Improving a minibinder against ubiquitin-related modifier 1

The target is ubiquitin-related modifier 1.

Target sequence: MNIELQFSGGMELLFDGQRSIKVVLPSNVTTMRDLIAHTKDHYLKERPELFVQGDSVRPGILVLINDADWELEGELEYELAEKDVIVFISTLHGG

Starting binder sequence: DGERERERERELAEMKRELGELTREILADDSLSDAEKARLIRRARAEAFARLDDDDIRILARRIGIPFEELKARFRARIEAVRQ

A model of the two together, with the target as the first chain:
Amino acid sequence: MNIELQFSGGMELLFDGQRSIKVVLPSNVTTMRDLIAHTKDHYLKERPELFVQGDSVRPGILVLINDADWELEGELEYELAEKDVIVFISTLHGG
Amino acid sequence: DGERERERERELAEMKRELGELTREILADDSLSDAEKARLIRRARAEAFARLDDDDIRILARRIGIPFEELKARFRARIEAVRQ
């Protein structure tokens, strides 16, 4: 399954400065929960505590799925689709 | 009935597109700091969630596959987070 990961708001610093990574996901990565773990394990370069908390992203990170706030799409339960674009945005004053 | 539900689904799809369009415009605005972008996006999101009635939330919860009360609580928390 082909998807694109995008990083901004300083999040790209944890991924070697990459603002975009095109990914071919293995068949066992099917949900956003799986994707967050996969991204941490394969692309995150440093400081995992600044990206993940538990099985989710750190509080204050905004997540968009195809330009929609992931809370409208199911958050961790969202089932990934071919050509999805997932954006992780770090904020300085997030809630 | 099915026609009313299809109309609500069209309205929800329109709301998702409008919110996404605004989010993209905010992210592309180089005059805004990252903190300003985040605040504006969170406010736009909360305003959109506040317009959803229980029937809208039931449709979204069914599509996502989570309980109605859980999704409603998630939306309410986002609305509260932008209050002063």

All structures and effects on binding described here are computed predictions, not measurements.

The first design makes K16W, T23L and R24Y in the binder's helix 1 and I66N in a loop, and predicted affinity falls. In the starting binder, Lys16 rests on target Leu72 and forms a salt bridge with target Glu73, while Arg24 pairs with target Asp67. Binder Thr23 and Ile66 lie against target Leu64 and Glu77, respectively. The variant cannot be placed reliably on the target. Removing two positive charges from opposite an acidic surface is a plausible cause, though no mutation is isolated. The starting sequence remains the working design, on which new mutations are made.

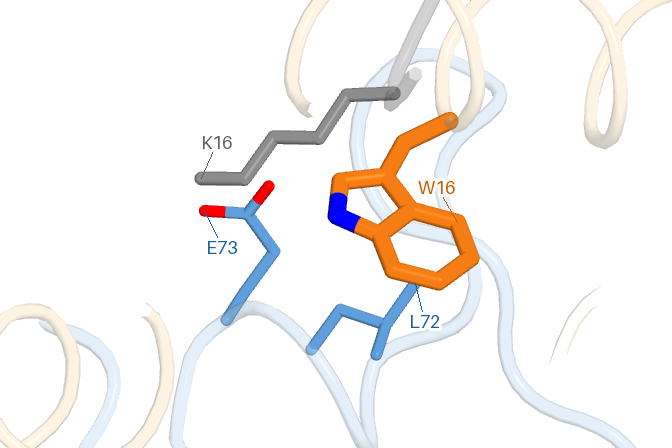
K16W beside target Leu72 and Glu73, with the old side chain in gray, the new one in orange and target residues in blue. In every panel, a dashed line is a polar contact in that particular model; only those that persist from model to model count as bonds in the text.

F75L, in helix 4, leaves predicted affinity about the same. Binder Phe75 sits against target Leu72, whereas the smaller leucine only grazes it and target Glu71. Other contacts come and go, with binder Ile64 now reaching target Leu72, which may compensate. The mutation is not kept.

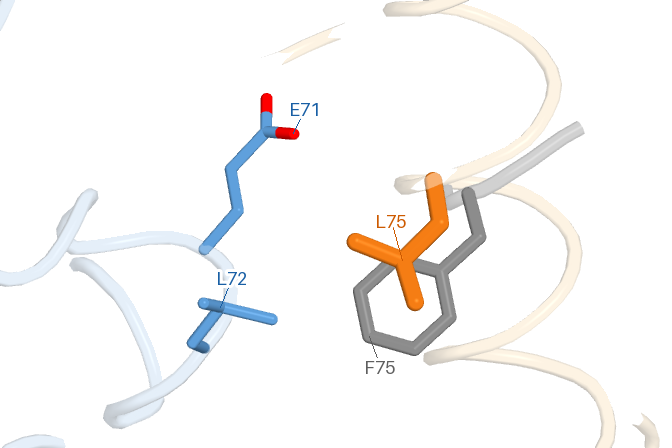
F75L with target Glu71 and Leu72.

R74Y, also in helix 4, brings a large predicted loss. Binder Arg74 forms salt bridges with target Glu75 and Glu77, and with tyrosine there the complex has no dependable arrangement. A neutral ring cannot replace those charge pairs, so this single mutation suggests that the arginine helps anchor the binder.

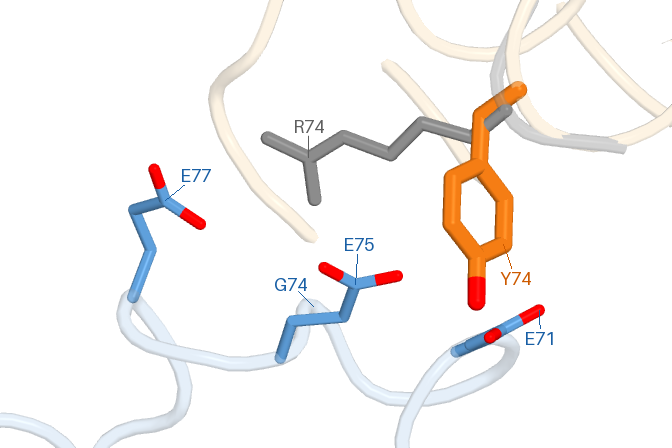
R74Y, laid onto the earlier design's pose, with target Glu71, Gly74, Glu75 and Glu77.

With K16Y, L19V and G20H in helix 1 and F75K in helix 4, predicted affinity falls sharply. Binder Lys16 and Phe75 both lean on target Leu72, binder Leu19 brushes it, and binder Gly20 just reaches target Asp67. The new contacts are too uncertain to read. Disturbing the cover around the target's leucine while giving up the salt bridge to its Glu73 may be responsible.

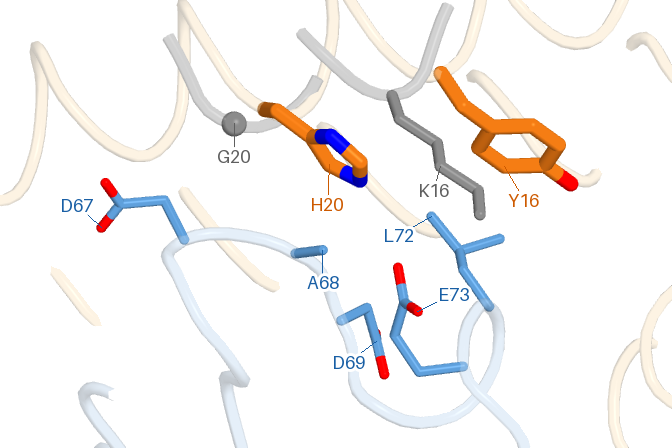
K16Y and G20H with target Asp67, Ala68, Asp69, Leu72 and Glu73.

I64F, in helix 3, makes no appreciable difference to predicted affinity. Like the isoleucine, the phenylalanine lies against target Glu73 and Gly74, and it also reaches target Leu72. Binder Phe75 loses its own contact with that leucine, so one hydrophobic contact may simply replace another. The working design is unchanged.

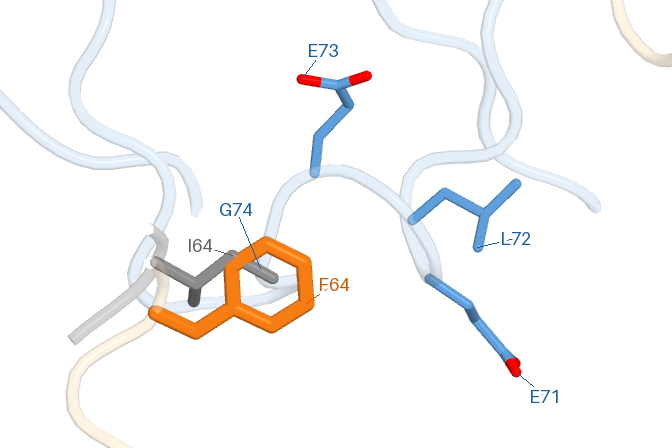
I64F with target Glu71, Leu72, Glu73 and Gly74.

R74H gives a predicted loss. The salt bridges to target Glu75 and Glu77 lose their positive partner, and no trustworthy binding geometry emerges. Histidine is shorter than arginine and mostly uncharged at neutral pH. It costs less than tyrosine, but both results suggest that this position needs a long, positive side chain.

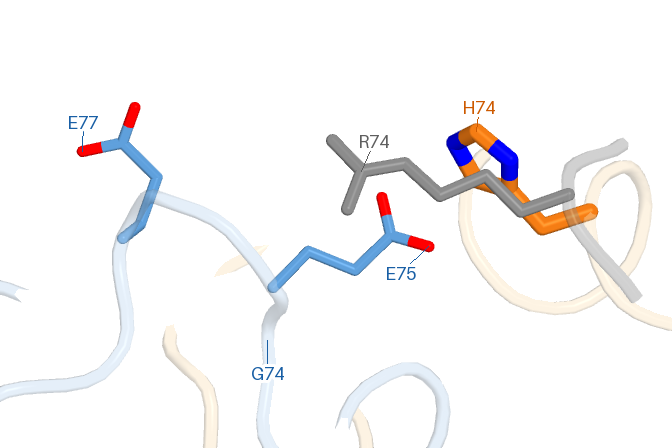
R74H with target Gly74, Glu75 and Glu77.

The next design pairs R4E with G20V, both in helix 1, and predicted affinity rises. Binder position 4 has no lasting contact with the target before or after. At position 20, where glycine hardly meets target Asp67, valine settles against target Asp67 and Ala68. Elsewhere, binder Asp34 gains a hydrogen bond to the backbone of target Gly9 and a salt bridge with target Arg19, although it also approaches the like-charged target Glu12. Binder Met15 and Lys16 stop packing against target Leu72, and binder Leu27 leaves target Ile89. Valine filling a gap is a likely explanation, but neither mutation is tested alone. Both enter the working design.

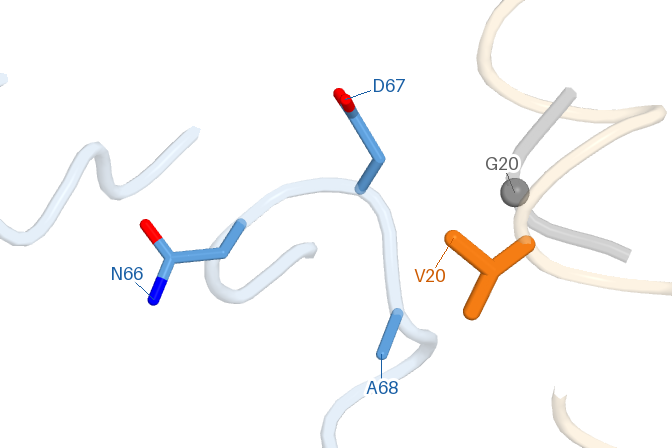
G20V with target Asn66, Asp67 and Ala68.

I64V yields a predicted gain. Valine is one carbon smaller than isoleucine and touches the same target residues, Glu73 and Gly74, so the contacts do not explain the improvement. The mutation is carried forward.

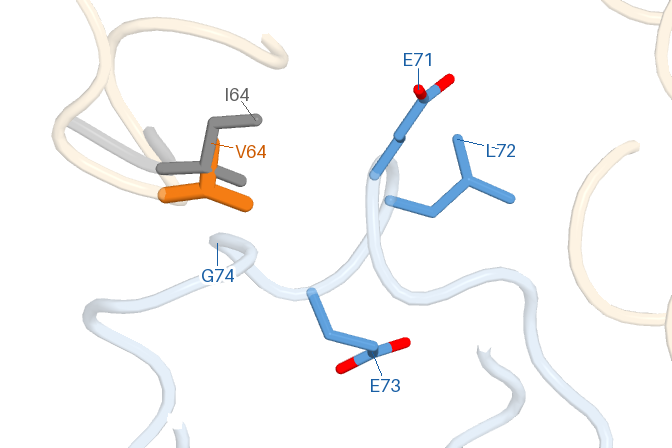
I64V with target Glu71, Leu72, Glu73 and Gly74.

When L19M in helix 1 is combined with R78D in helix 4, predicted affinity holds about level. Methionine makes fuller contact with target Leu72 than binder Leu19 does. Meanwhile, the salt bridge from binder Arg78 to target Glu71 gives way to two neighboring negative charges, and binder Thr23 moves from target Leu64 to Asp67. Better packing may offset poorer electrostatics. Neither mutation is adopted.

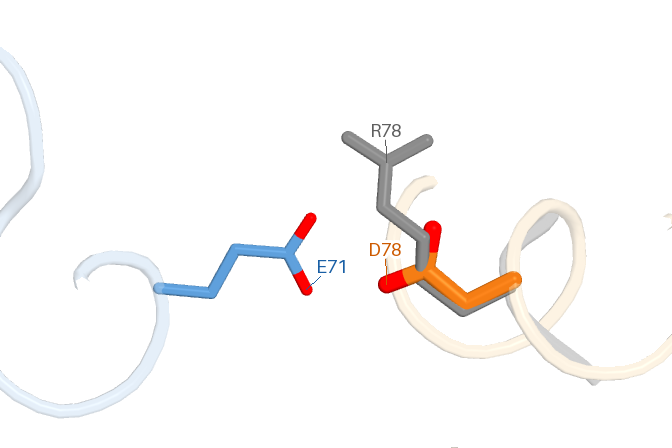
R78D with target Glu71.

R45Y in helix 2 and V64G in helix 3 together lower predicted affinity. Binder Arg45 has a salt bridge with target Asp69. Tyrosine instead hydrogen-bonds to that residue's backbone and lies against it and target Leu72. Glycine gives up the valine's packing against target Glu73 and Gly74, only skimming target Gly74 and Glu77, and it also tends to destabilize helices. Either mutation could account for the loss, which comes despite a new salt bridge from binder Arg78 to target Asp69.

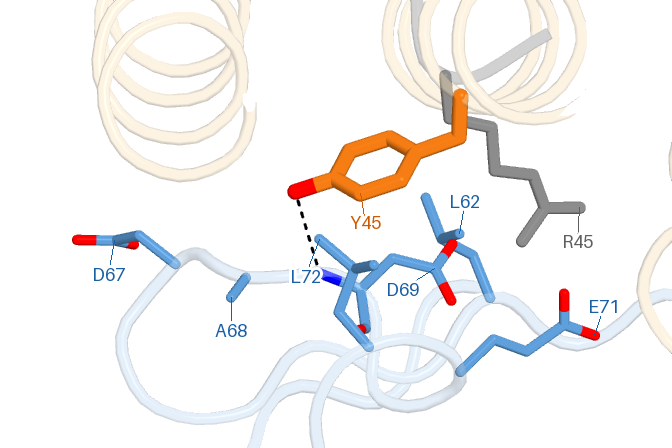
R45Y with target residues including Leu62, Asp69, Glu71 and Leu72.

V20L in helix 1 with F49N in helix 2 produces a large predicted loss. In the working design, Val20 fits against target Asp67 and Ala68, and Phe49 covers target Leu72. The variant's position on the target is unresolved. Leucine may be too bulky for the first site, or polar asparagine a poor partner for the hydrophobic second.

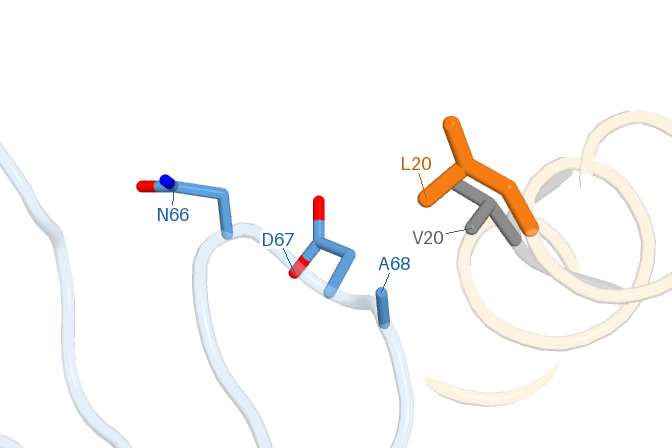
V20L with target Asn66, Asp67 and Ala68.

A design with one mutation in each helix, T23K, R42E, V64T and R74N, sends predicted affinity steeply down. Beforehand, binder Thr23 touches target Leu64, and binder Arg42 lies on target Leu62 and hydrogen-bonds to the backbone of target Gly60. Binder Val64 meets target Glu73 and Gly74, and binder Arg74 pairs with target Glu75. No reliable complex is predicted afterward. Losing Arg74 fits the earlier results there, though the other mutations may contribute.

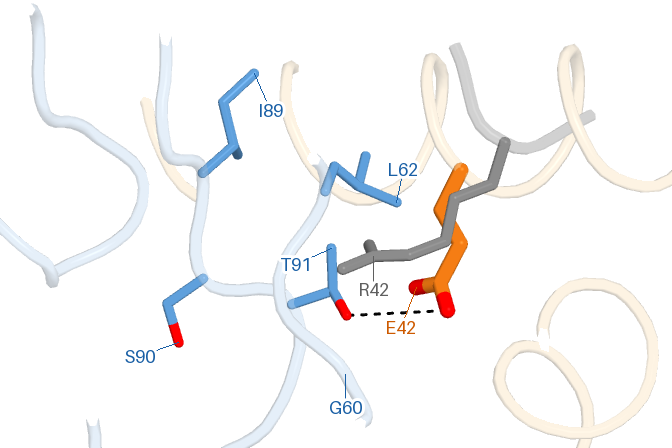
R42E with target Gly60, Leu62, Ile89, Ser90 and Thr91.

L19F, D34T, I66Y and F75L together cause a large predicted loss. In helix 2, binder Thr34 still touches target Gly9 but lacks the aspartate's backbone hydrogen bond and its salt bridge with target Arg19. Binder Phe19 lies on target Ala68 and Asp69 instead of brushing Leu72. Binder Tyr66 trades packing against target Gly74 for a hydrogen bond to target Glu75, and binder Leu75 loses the light contact with target Glu71 and Leu72. The missing polar bonds at position 34 are one possible cause among several.

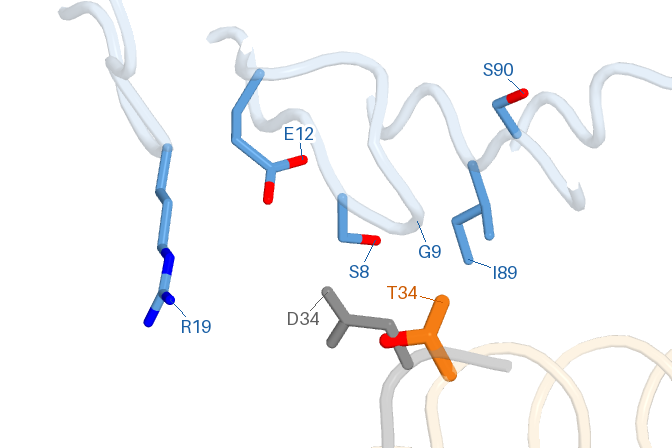
D34T with target residues including Ser8, Gly9, Glu12 and Arg19.

With T23L, V64S, R74Y and R78H, predicted affinity drops far below that of the working design. The binder shifts on the target, and its Leu23 meets target Leu62 and Asp69 instead of Leu64. Binder Ser64 scarcely reaches target Glu73 and Gly74, binder Tyr74 hydrogen-bonds to target Glu71, and binder His78 makes no consistent contact. The salt bridges from binder positions 24, 74 and 78 to target Asp67, Glu75 and Glu71 all disappear, and new packing elsewhere apparently cannot make up for them.

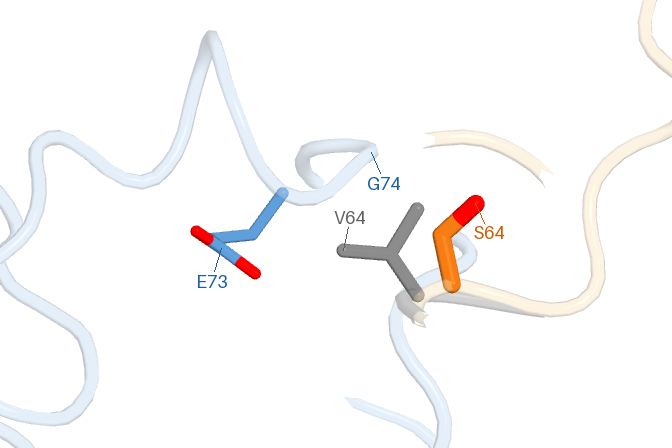
V64S with target Glu73 and Gly74, with the old binder laid onto the new pose.

V64S paired with R78A leads to a large predicted loss. Serine makes only glancing contact with target Gly74 and Glu77, in place of valine's fit against Glu73 and Gly74. Alanine hardly reaches target Glu71 and cannot form a salt bridge. Since binder Arg78 was replaced without a net cost alongside L19M, suspicion leans toward the serine, but this design does not separate the two.

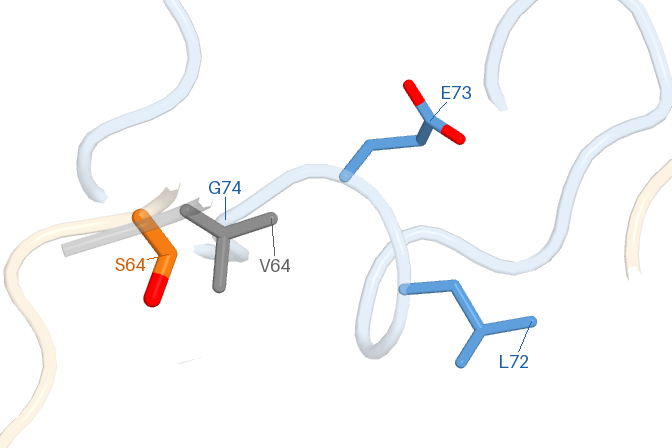
V64S with target Leu72, Glu73 and Gly74.

E11K, A35E and I59V, in helices 1, 2 and 3, are combined with I66V in the loop, and predicted affinity rises. None of the first three new side chains holds a contact with the target, and binder Val66 sits on target Gly74 as isoleucine does. Binder Arg42 gains a hydrogen bond to target Thr91, binder Thr23 moves from target Leu64 to Asp67, and binder Arg45 stops packing against target Asp69 but keeps the salt bridge. The gain may be indirect and cannot be assigned to one mutation. All four join the working design.

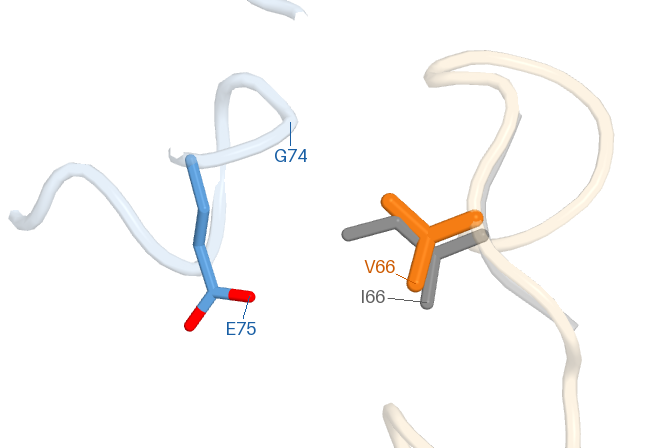
I66V with target Gly74 and Glu75.

R45Y, together with L71H, R78K and A81L in helix 4, results in a predicted loss. Binder Tyr45 again exchanges the salt bridge with target Asp69 for a backbone hydrogen bond and packing. Binder His71 bonds to the backbone of target Glu71, which the leucine only grazes, while binder Lys78 touches that glutamate without a salt bridge. Binder Leu81 loses alanine's contact with target Gly95. The new hydrogen bonds seem not to repay the lost charge pairs.

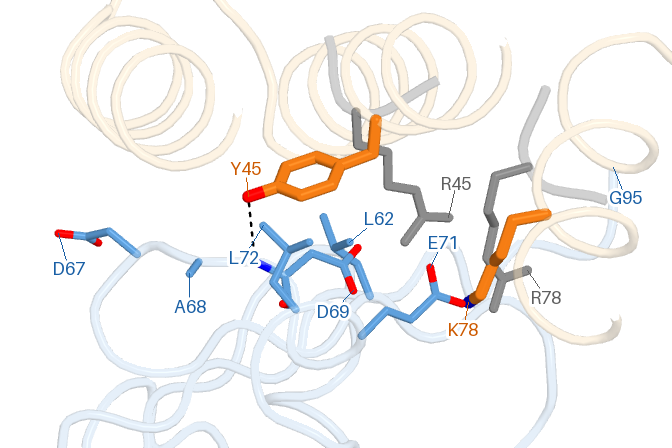
R45Y and R78K with target residues including Asp69, Glu71, Leu72 and Gly95.

R51E, in helix 2, leaves predicted affinity essentially unchanged. Neither side chain engages the target, which probably explains why a charge reversal is tolerated here. It is not kept.

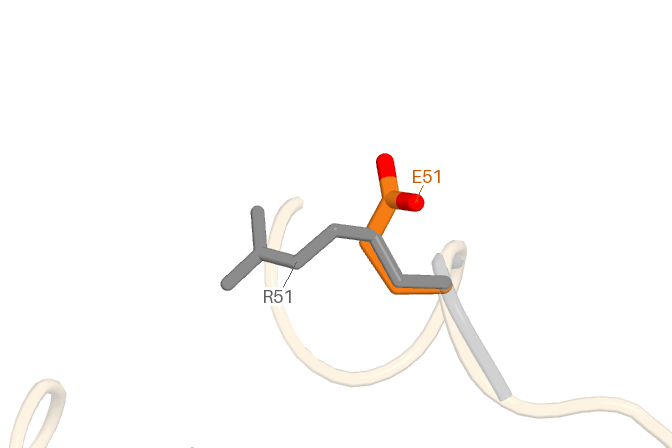
R51E, with no target residue near enough to be drawn.

The best design overall carries R4E, E11K, G20V, A35E, I59V, I64V and I66V. Its predicted affinity is far above that of the starting binder, and its interface is modelled with confidence.

Final binder sequence: DGEEERERERKLAEMKRELVELTREILADDSLSDEEKARLIRRARAEAFARLDDDDIRVLARRVGVPFEELKARFRARIEAVRQ

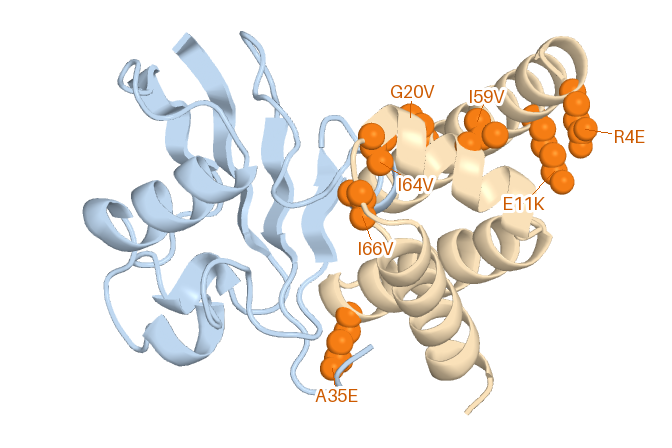
The whole final complex, with the target in pale blue, the binder in pale orange and side chains that differ from the start as orange spheres.

The predictions favor a binder that meets the target's acidic stretch with long, positive side chains. Binder Lys16, Arg24, Arg45, Arg74 and Arg78 pair with target Glu73, Asp67, Asp69, Glu75 and Glu71, respectively. The evidence is strongest for Arg74, the only one of these mutated alone. Binder Asp34 extends the interface to target Gly9 and Arg19, and binder Arg42 adds hydrogen bonds to target Gly60 and Thr91.

For close packing, the predictions favor compact hydrophobic side chains: valine at binder position 20 against target Asp67 and Ala68, and at positions 64 and 66 around target Gly74. Larger hydrophobic residues cover the target's leucines, with binder Ile41 on Leu62 and Leu64 and binder Phe49 on Leu72. The predictions argue against replacing binder Arg74 with a neutral ring, and extra bulk at position 64 brings no predicted gain. Less certainly, because the mutations come in groups, they also disfavor glycine or polar residues at binder position 64, a polar residue at 49, and trading interface salt bridges for aromatic contacts.